# Design review: a nanobody against L-dopachrome isomerase

The target was L-dopachrome isomerase from Eubacteriales.

Target sequence: MPFIHVRTSGKISAEQKQELKADFGKQIGLLPGKTEQWLMIQFEEGCGLYFQGNEDPCALLDISVYGGAGSEAYENLTRALSGDIEKVLGIPGNRIYVKYAETEYWGWNKENF

Starting nanobody, numbered sequentially along the chain: QVQLVESGGGLVQAGGSLRLSCAASGSSFRIKSMGWYRQAPGKQRELVAVIIGKHFTDYADSVEGRSTISSDNAKNTVYLQLSSLKPEDTAVYYCNANVLDLTRGRRFPYYWGQGTQVTVSS

A model of the two together, with the target as the first chain:
């Protein structure tokens, strides 16, 4: 019941997707109570994204969280995931947004948590 | 505000068992998850087990098969049963809870207990 939605203006190869998936799976535990067992990841590539008035490579990580994790945990995850995107996709860190949305309701297997 | 109080730690011989308890107290909150972390000297804090919502559980690989997390939702209390204890299980065990704060419009703070020492002798 964490969801990481990666939106980027560039393409993401199958190999890059596998590498990011593995990295994100290891790092989601930086949020207390979250594990790869409940992690869903979506890669959305080729987006028409503008940042600072231009289309230079950029990315948005739109992260949904059941309950919450606190500001220190979110800062640690932001650092880790931004580093992964920079390493794997070559997008500069200053063109990466990470946004969190907390929610009180999340369903799985026909029932809510 | 919510307070977490751990109990049940102590000294136990290898191969033994311990049951840790954590009670959440306060007003105007609902529990979203509760769980246990541990930190050995010189190591990072690691997840041991968590209950999410009513009954969904998850365990760290290092304790899978040797631990059971359970809850008494009426008492806002979570229990961690540890068995087949090894010296490497020696650590301070911390309770954690993520709650919905009913006084602050859809905020989800989390809280840590002060910890309880578990020492496993050989």
């Amino acid at each position: 019941m964490p969801f990481i939605h990666v939106r980027t203006s560039g393409k993401i190869s199958a190999e890059q997707k596998q590498e990011l998936k593995a990295d994100f799976g290891k790092q989601i535990g930086l949020l207390p109570g979250k594990t790869e067992q409940w992690l869903m990841i979506q890669f959305e590539e080729g987006c028409g994204l503008y940042f600072q008035g231009n289309e230079d490579p950029c990315a948005l990580l739109d992260i949904s969280v059941y309950g919450g994790a606190g500001s220190e945990a979110y800062e640690n995850l932001t650092r880790a995931l931004s580093g992964d995107i920079e390493k794997v996709l070559g997008i500069p860190g200053n063109r990466i947004y990470v946004k969190y949305a907390e929610t009180e309701y999340w369903g799985w297997n026909k029932e809510n948590f | 505000q919510v307070q977490l109080v751990e109990s049940g730690g102590g000294l136990v011989q290898a191969g033994g068992s311990l049951r840790l308890s954590c009670a959440a107290s306060g007003s105007s909150f609902r529990i979203k998850s509760m769980g246990w972390y541990r930190q050995a000297p010189g190591k990072q804090r690691e997840l041991v087990a968590v209950i999410i919502g009513k009954h969904f559980t998850d365990y760290a690989d290092s304790v899978e098969g040797r631990s059971t997390i359970s809850s008494d939702n009426a008492k806002n209390t979570v229990y961690l049963q540890l068995s087949s204890l090894k010296p490497e299980d020696t650590a301070v065990y911390y309770c954690n809870a993520n709650v919905l704060d009913l006084t602050r419009g859809r905020r989800f703070p989390y809280y840590w207990g002060q910890g309880t020492q578990v020492t496993v002798s050989s």

All structures and binding effects were computed, not measured.

## 1. Histidine in place of Gly53

Modeling suggested that, with histidine in place of Gly53 in CDR2, the binder lost affinity. The glycine had only grazed target Tyr66 and Phe113, and the candidate could not be placed reliably on the target. A ring may have crowded that spot. The starting design remained the parent.

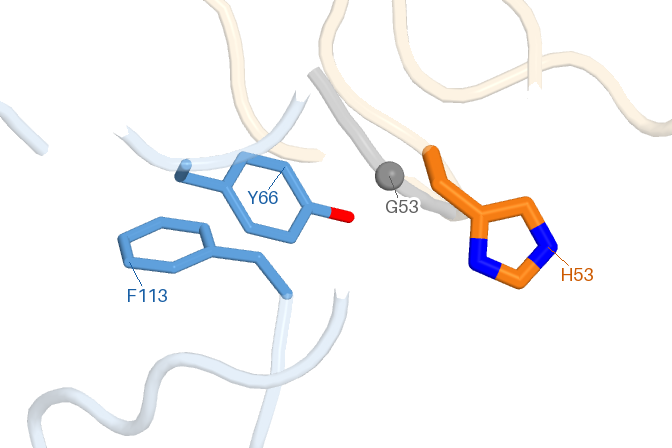
Histidine (orange) in place of binder Gly53 (gray), with target Tyr66 and Phe113 (blue). These views use one predicted model apiece and draw its polar contacts as dashes; the discussion ignores those that don't recur across predictions.

## 2. Leucine in place of Gly53

The call for leucine in place of Gly53 was that predicted binding fell sharply. Again no dependable bound structure emerged. A hydrophobic side chain might have suited the target's nearby aromatic rings, so the loss pointed to limited space or a backbone shape that needed glycine. The parent stood.

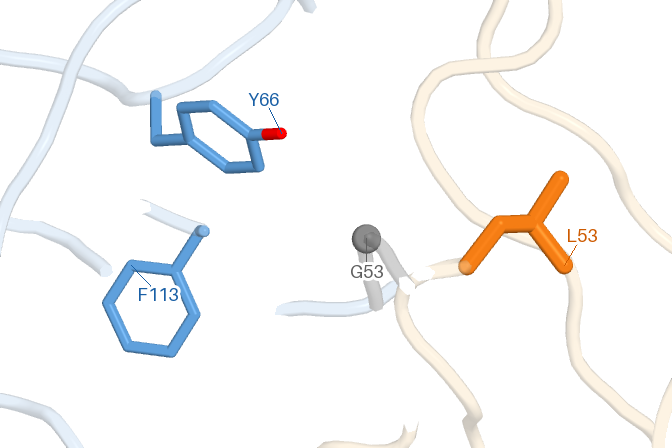
Leucine in place of binder Gly53, with target Tyr66 and Phe113.

## 3. Serine in place of Asn98

The candidate with serine in place of Asn98 in CDR3 was predicted to bind less tightly than the parent, and was dropped. The asparagine had rested against target Gly67 and Gly68, hydrogen-bonding to the latter's backbone. Serine may have been too short to do likewise, though its placement was uncertain.

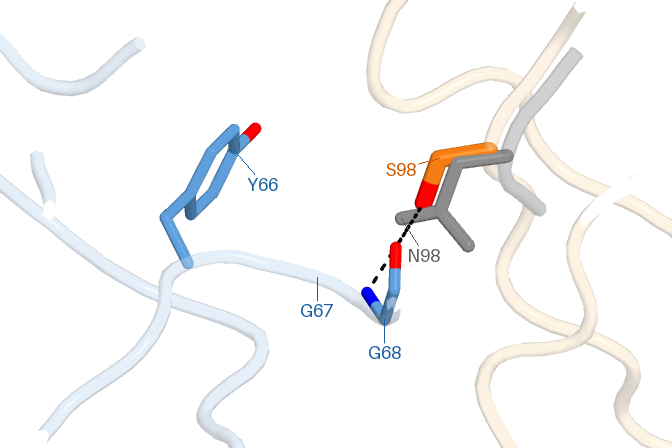
Serine in place of binder Asn98, with target Tyr66, Gly67 and Gly68.

## 4. Asparagine in place of Ile52

Modeling indicated that asparagine in place of Ile52 in CDR2 raised affinity. Isoleucine had lain against target Met1, Tyr66 and Phe113. Asparagine gave up Tyr66, kept the others and hydrogen-bonded to the backbone of target Gly33. Elsewhere, binder Phe56 reached target Trp38, and binder Phe108 reached target Gly68. A similarly sized side chain able to pair with exposed backbone probably suited this partly polar spot. This candidate became the parent.

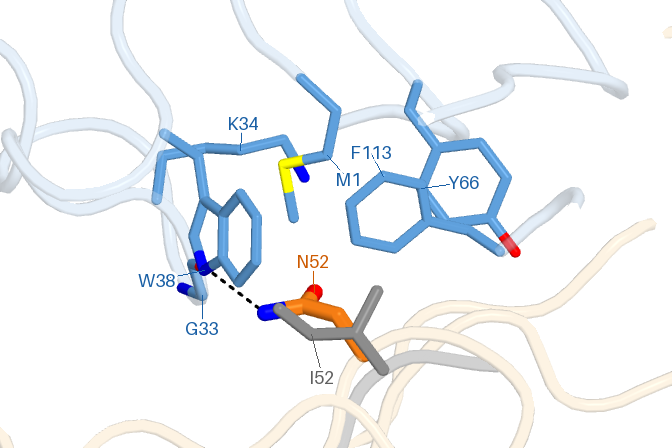
Asparagine in place of binder Ile52, with target Met1, Gly33, Tyr66 and Phe113.

## 5. Tryptophan in place of Gly53

For tryptophan in place of Gly53, the prediction was a steep drop in binding. Where glycine had skimmed target Tyr66 and Phe113, the largest side chain yielded no credible complex, consistent with the crowding inferred for histidine and leucine. Glycine stayed.

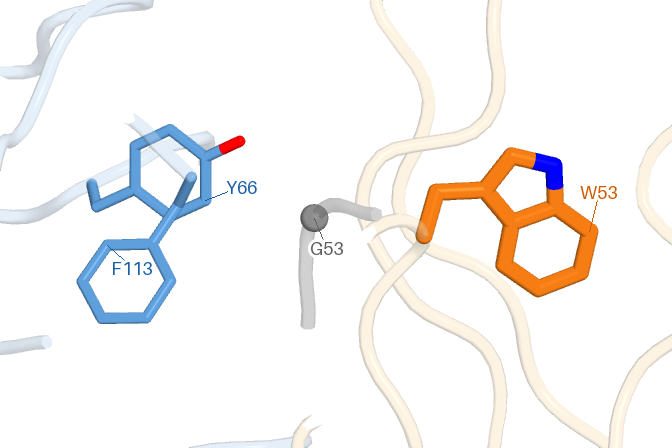
Tryptophan in place of binder Gly53, with target Tyr66 and Phe113.

## 6. Lysine in place of His55

With lysine in place of His55 in CDR2, the complex was predicted to be about as tight as the parent's. A hydrogen bond to target Glu111 became a salt bridge. The cost of desolvating and ordering a flexible lysine may have offset the added attraction. Histidine was retained.

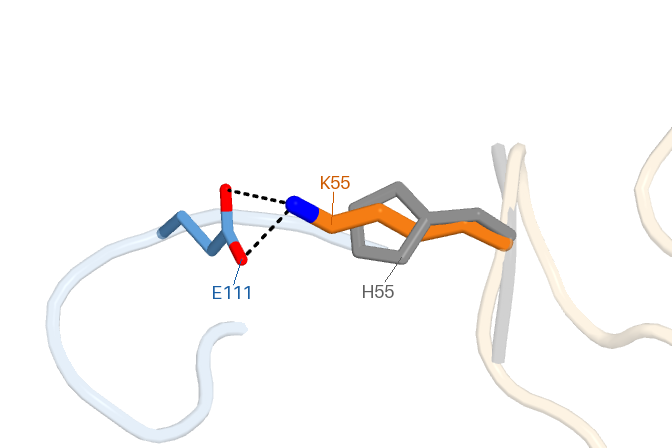
Lysine in place of binder His55, with target Glu111.

## 7. Methionine in place of Lys32, serine in place of Tyr110

Modeling suggested that, with methionine in place of Lys32 in CDR1 and serine in place of Tyr110 in CDR3, the binder gained affinity. Methionine kept lysine's packing against target Tyr66, Gly67 and Glu104, without its hydrogen bond to the Glu104 backbone. Tyrosine had covered target Pro32, Ala69 and Gly70, whereas serine only brushed Gly68 through Gly70. Binder Lys54 gained a hydrogen bond to the backbone of target Asn112 and contact with target Phe113.

An uncharged methionine may have been easier to bury, but neither substitution was tested alone. Both were carried forward.

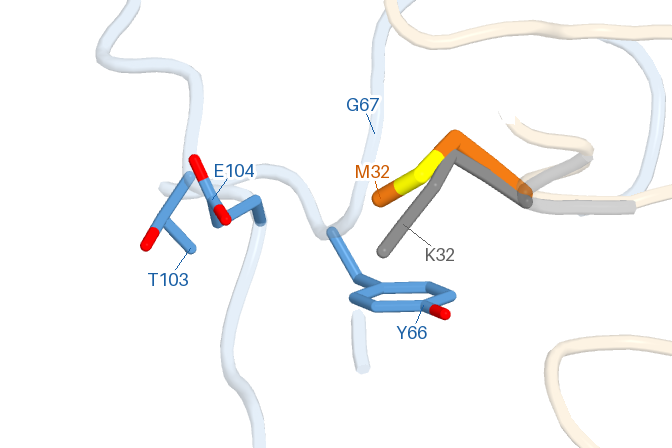
Methionine in place of binder Lys32, with target Tyr66, Gly67, Thr103 and Glu104.

## 8. Valine in place of Leu100

The call for valine in place of Leu100 in CDR3 was that predicted binding stayed roughly flat. Both side chains made only glancing contact with target Glu104, so shortening this one probably mattered little. Contacts elsewhere were both gained and lost, and the parent was kept.

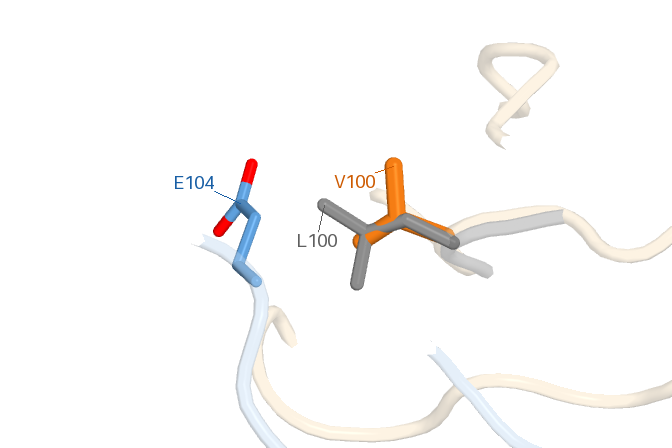
Valine in place of binder Leu100, with target Glu104.

## 9. Serine in place of Gly105

The candidate with serine in place of Gly105 in CDR3 was predicted to bind more tightly, and became the parent. Neither residue touched the target consistently, and binder Asp58 lost its hydrogen bond to target Thr35, so the contacts did not explain the gain. Serine may have restrained the loop.

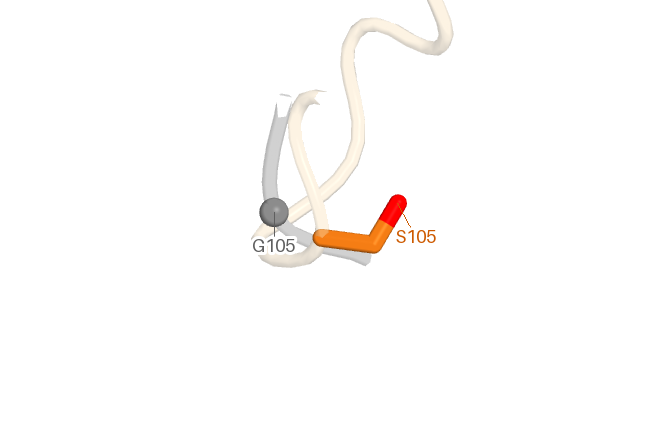
Serine in place of binder Gly105, with no target residue close enough to draw.

## 10. Isoleucine in place of Phe56, asparagine in place of Asp58

With isoleucine in place of Phe56 and asparagine in place of Asp58, both in CDR2, modeling showed a large loss of affinity. Isoleucine still met target Trp38, Trp108 and Phe113, but no longer Glu111. Asparagine kept aspartate's hydrogen bond to target Trp38 and added one to Gln37, while leaving Thr35. Elsewhere, gains accompanied lost packing by binder Lys54 and Asn98.

Removing a ring from an aromatic cluster could have been costly, as could removing the charge; the effects were not separable. Neither substitution was kept.

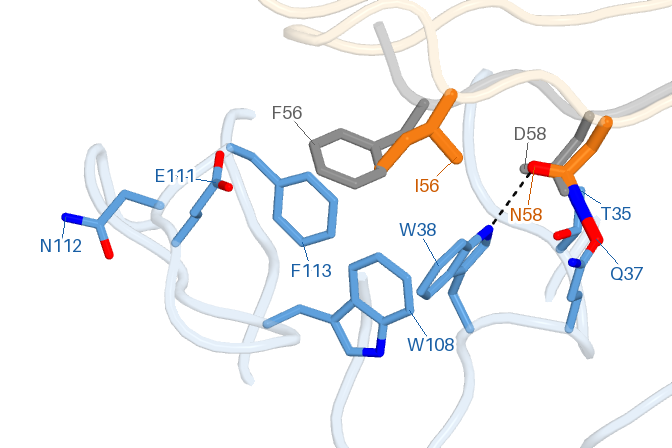
Isoleucine and asparagine in place of binder Phe56 and Asp58, with target Thr35, Gln37, Trp38, Trp108, Glu111 and Phe113.

## 11. Asparagine in place of Phe108

For asparagine in place of Phe108 in CDR3, computed binding was far down. The ring had spanned target Gly67, Gly68, Glu102, Thr103 and Glu104, while asparagine offered only a backbone hydrogen bond with Glu102. Among other shifts, binder Arg30 traded its salt bridge with target Glu104 for a bond to that residue's backbone. A polar link apparently could not replace broad packing, and phenylalanine stayed.

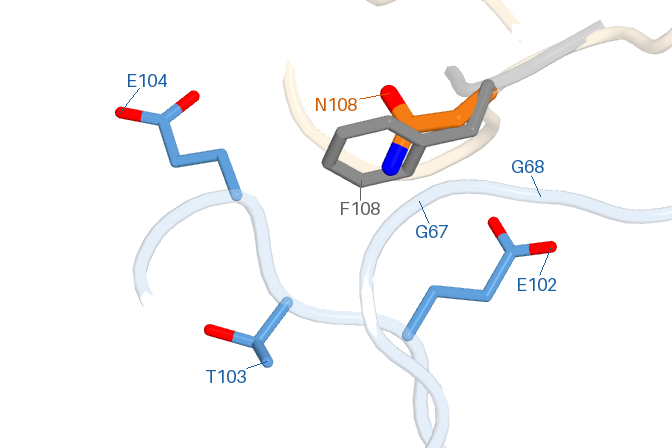
Asparagine in place of binder Phe108, with target Gly67, Gly68 and Glu102 through Glu104.

## 12. Tyrosine in place of Pro109

With tyrosine in place of Pro109 in CDR3, the modeled complex was tighter than the parent's. Neither residue held a lasting target contact. However, binder Arg30 and Asn98 gained hydrogen bonds to the backbones of target Glu104 and Pro32, respectively, and binder Ser110 settled against target Ala69, while binder Val50 and Lys54 lost contacts. Releasing proline's constraint may have let the loop seat better. This candidate became the parent.

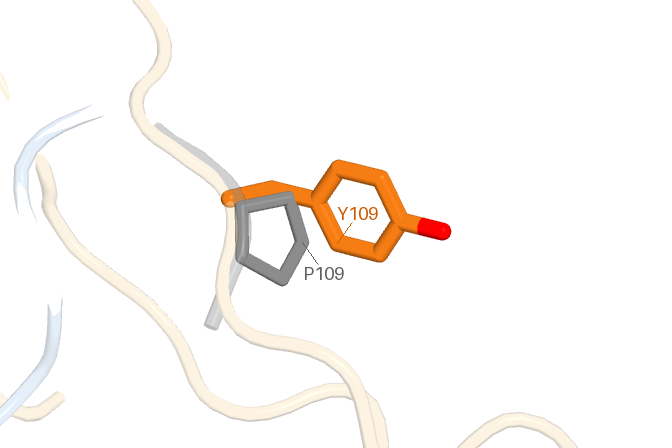
Tyrosine in place of binder Pro109, with no target residue near enough to show.

## 13. Proline in place of Val50

Modeling suggested that proline in place of Val50 in CDR2 cost much affinity. Valine had made slight contact with target Gly33, and the candidate had no trustworthy bound arrangement. Proline lacks a backbone amide hydrogen and may have disrupted the strand leading into the loop. It was discarded.

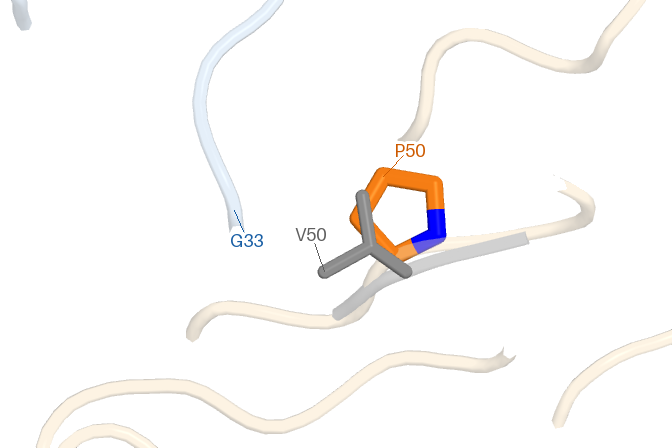
Proline in place of binder Val50, overlaid on the parent's pose, with target Gly33.

## 14. Arginine in place of Lys54

The call for arginine in place of Lys54 in CDR2 was a large fall in predicted binding. Lysine had only skirted target Asn112 and Phe113, and the candidate's position was unresolved, so contacts could not explain why this charge-preserving substitution cost so much. Lysine stayed.

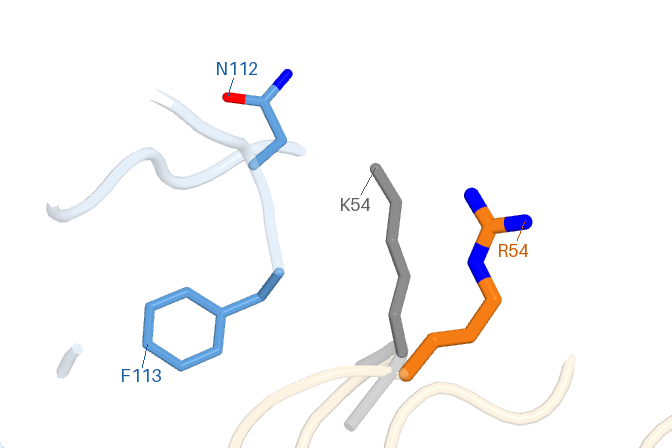
Arginine in place of binder Lys54, overlaid on the parent's pose, with target Asn112 and Phe113.

## 15. Tyrosine in place of Phe56

The candidate with tyrosine in place of Phe56 was predicted to bind far less tightly than the parent, and was set aside. Phenylalanine had nestled among target Trp38, Trp108, Glu111 and Phe113; tyrosine gave no reliable complex. The pocket may have lacked room or a suitable partner for the added hydroxyl.

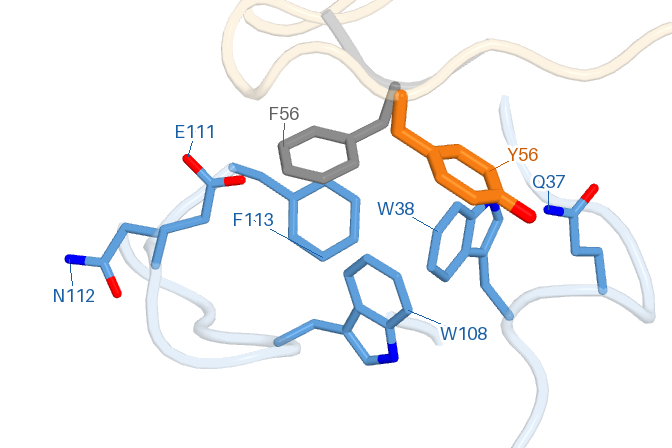
Tyrosine in place of binder Phe56, overlaid on the parent's pose, with target Trp38, Trp108, Glu111 and Phe113.

## 16. Valine in place of Asn96

Modeling indicated that valine in place of Asn96 in CDR3 lowered affinity. Valine pressed against target Pro32, which asparagine had hardly reached, and binder Val50 regained target Gly33. However, binder Asn98 lost its hydrogen bond to the target's Gly68 backbone, and binder Ser110 slipped off target Ala69. Better local packing seemingly came at the expense of the loop's fit. The parent stood.

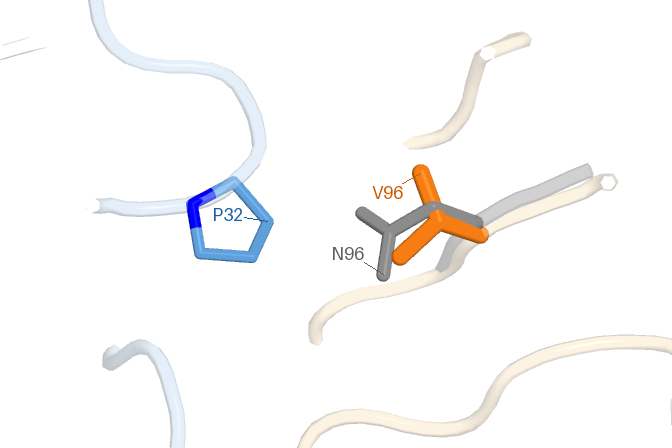
Valine in place of binder Asn96, with target Pro32.

## 17. Tyrosine in place of Arg30, asparagine in place of Phe108

For tyrosine in place of Arg30 in CDR1 together with asparagine in place of Phe108, predicted binding was sharply down. Tyrosine lost arginine's hydrogen bond to the target's Glu104 backbone and found no stable partner. Asparagine touched target Gly67, Gly68 and Glu102, hydrogen-bonding to the last, but left Thr103 and Glu104. Its earlier result alone suggested it could account for the loss, leaving tyrosine's effect unknown. Neither was adopted.

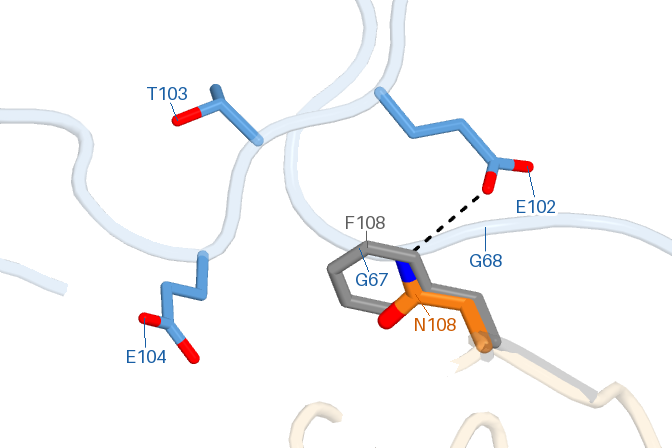
Asparagine in place of binder Phe108, with target Gly67, Gly68 and Glu102 through Glu104.

## The final design and the target's preferences

The best design was candidate 12, predicted to bind far better than the start, with a confidently modeled interface. Its new residues were Met32, Asn52, Ser105, Tyr109 and Ser110.

Final sequence: QVQLVESGGGLVQAGGSLRLSCAASGSSFRIMSMGWYRQAPGKQRELVAVINGKHFTDYADSVEGRSTISSDNAKNTVYLQLSSLKPEDTAVYYCNANVLDLTRSRRFYSYWGQGTQVTVSS

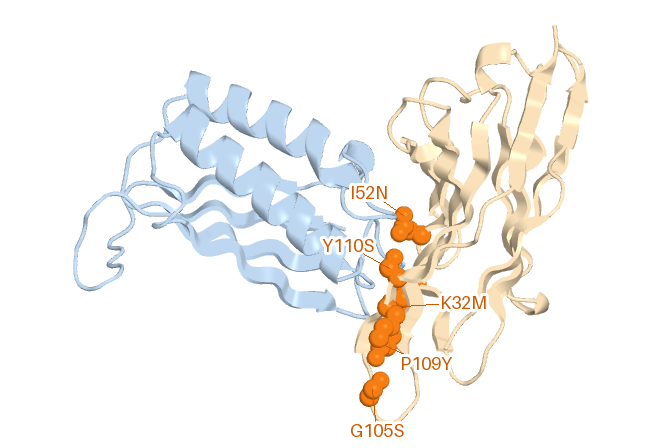
The final complex, with the target pale blue, the binder pale orange and side chains that differ from the start as orange spheres.

The predictions favored phenylalanine at binder positions 56 and 108, the first among target Trp38, Trp108 and Phe113, the second across target Gly67, Gly68 and Glu102 through Glu104. They also favored amides able to reach exposed backbone: binder Asn52 for target Gly33, and binder Asn98 for target Pro32 and Gly68.

Around these, the binder's framework Tyr37 and Trp112 lay against target Pro32, its Asp58 hydrogen-bonded to target Thr35 and Trp38, and its Arg30 and Arg106 engaged target Glu104, though none was varied alone. Binder Met32 and Ser110 were favored as a pair, while Ser105 and Tyr109 appeared to help indirectly. Lysine at binder position 55 and valine at 100 were tolerated.

Within the binder, the predictions argued against bulk at 53, proline at 50, arginine at 54, a ring hydroxyl at 56, valine at 96, serine at 98, and trading the ring at 108 for a small polar side chain.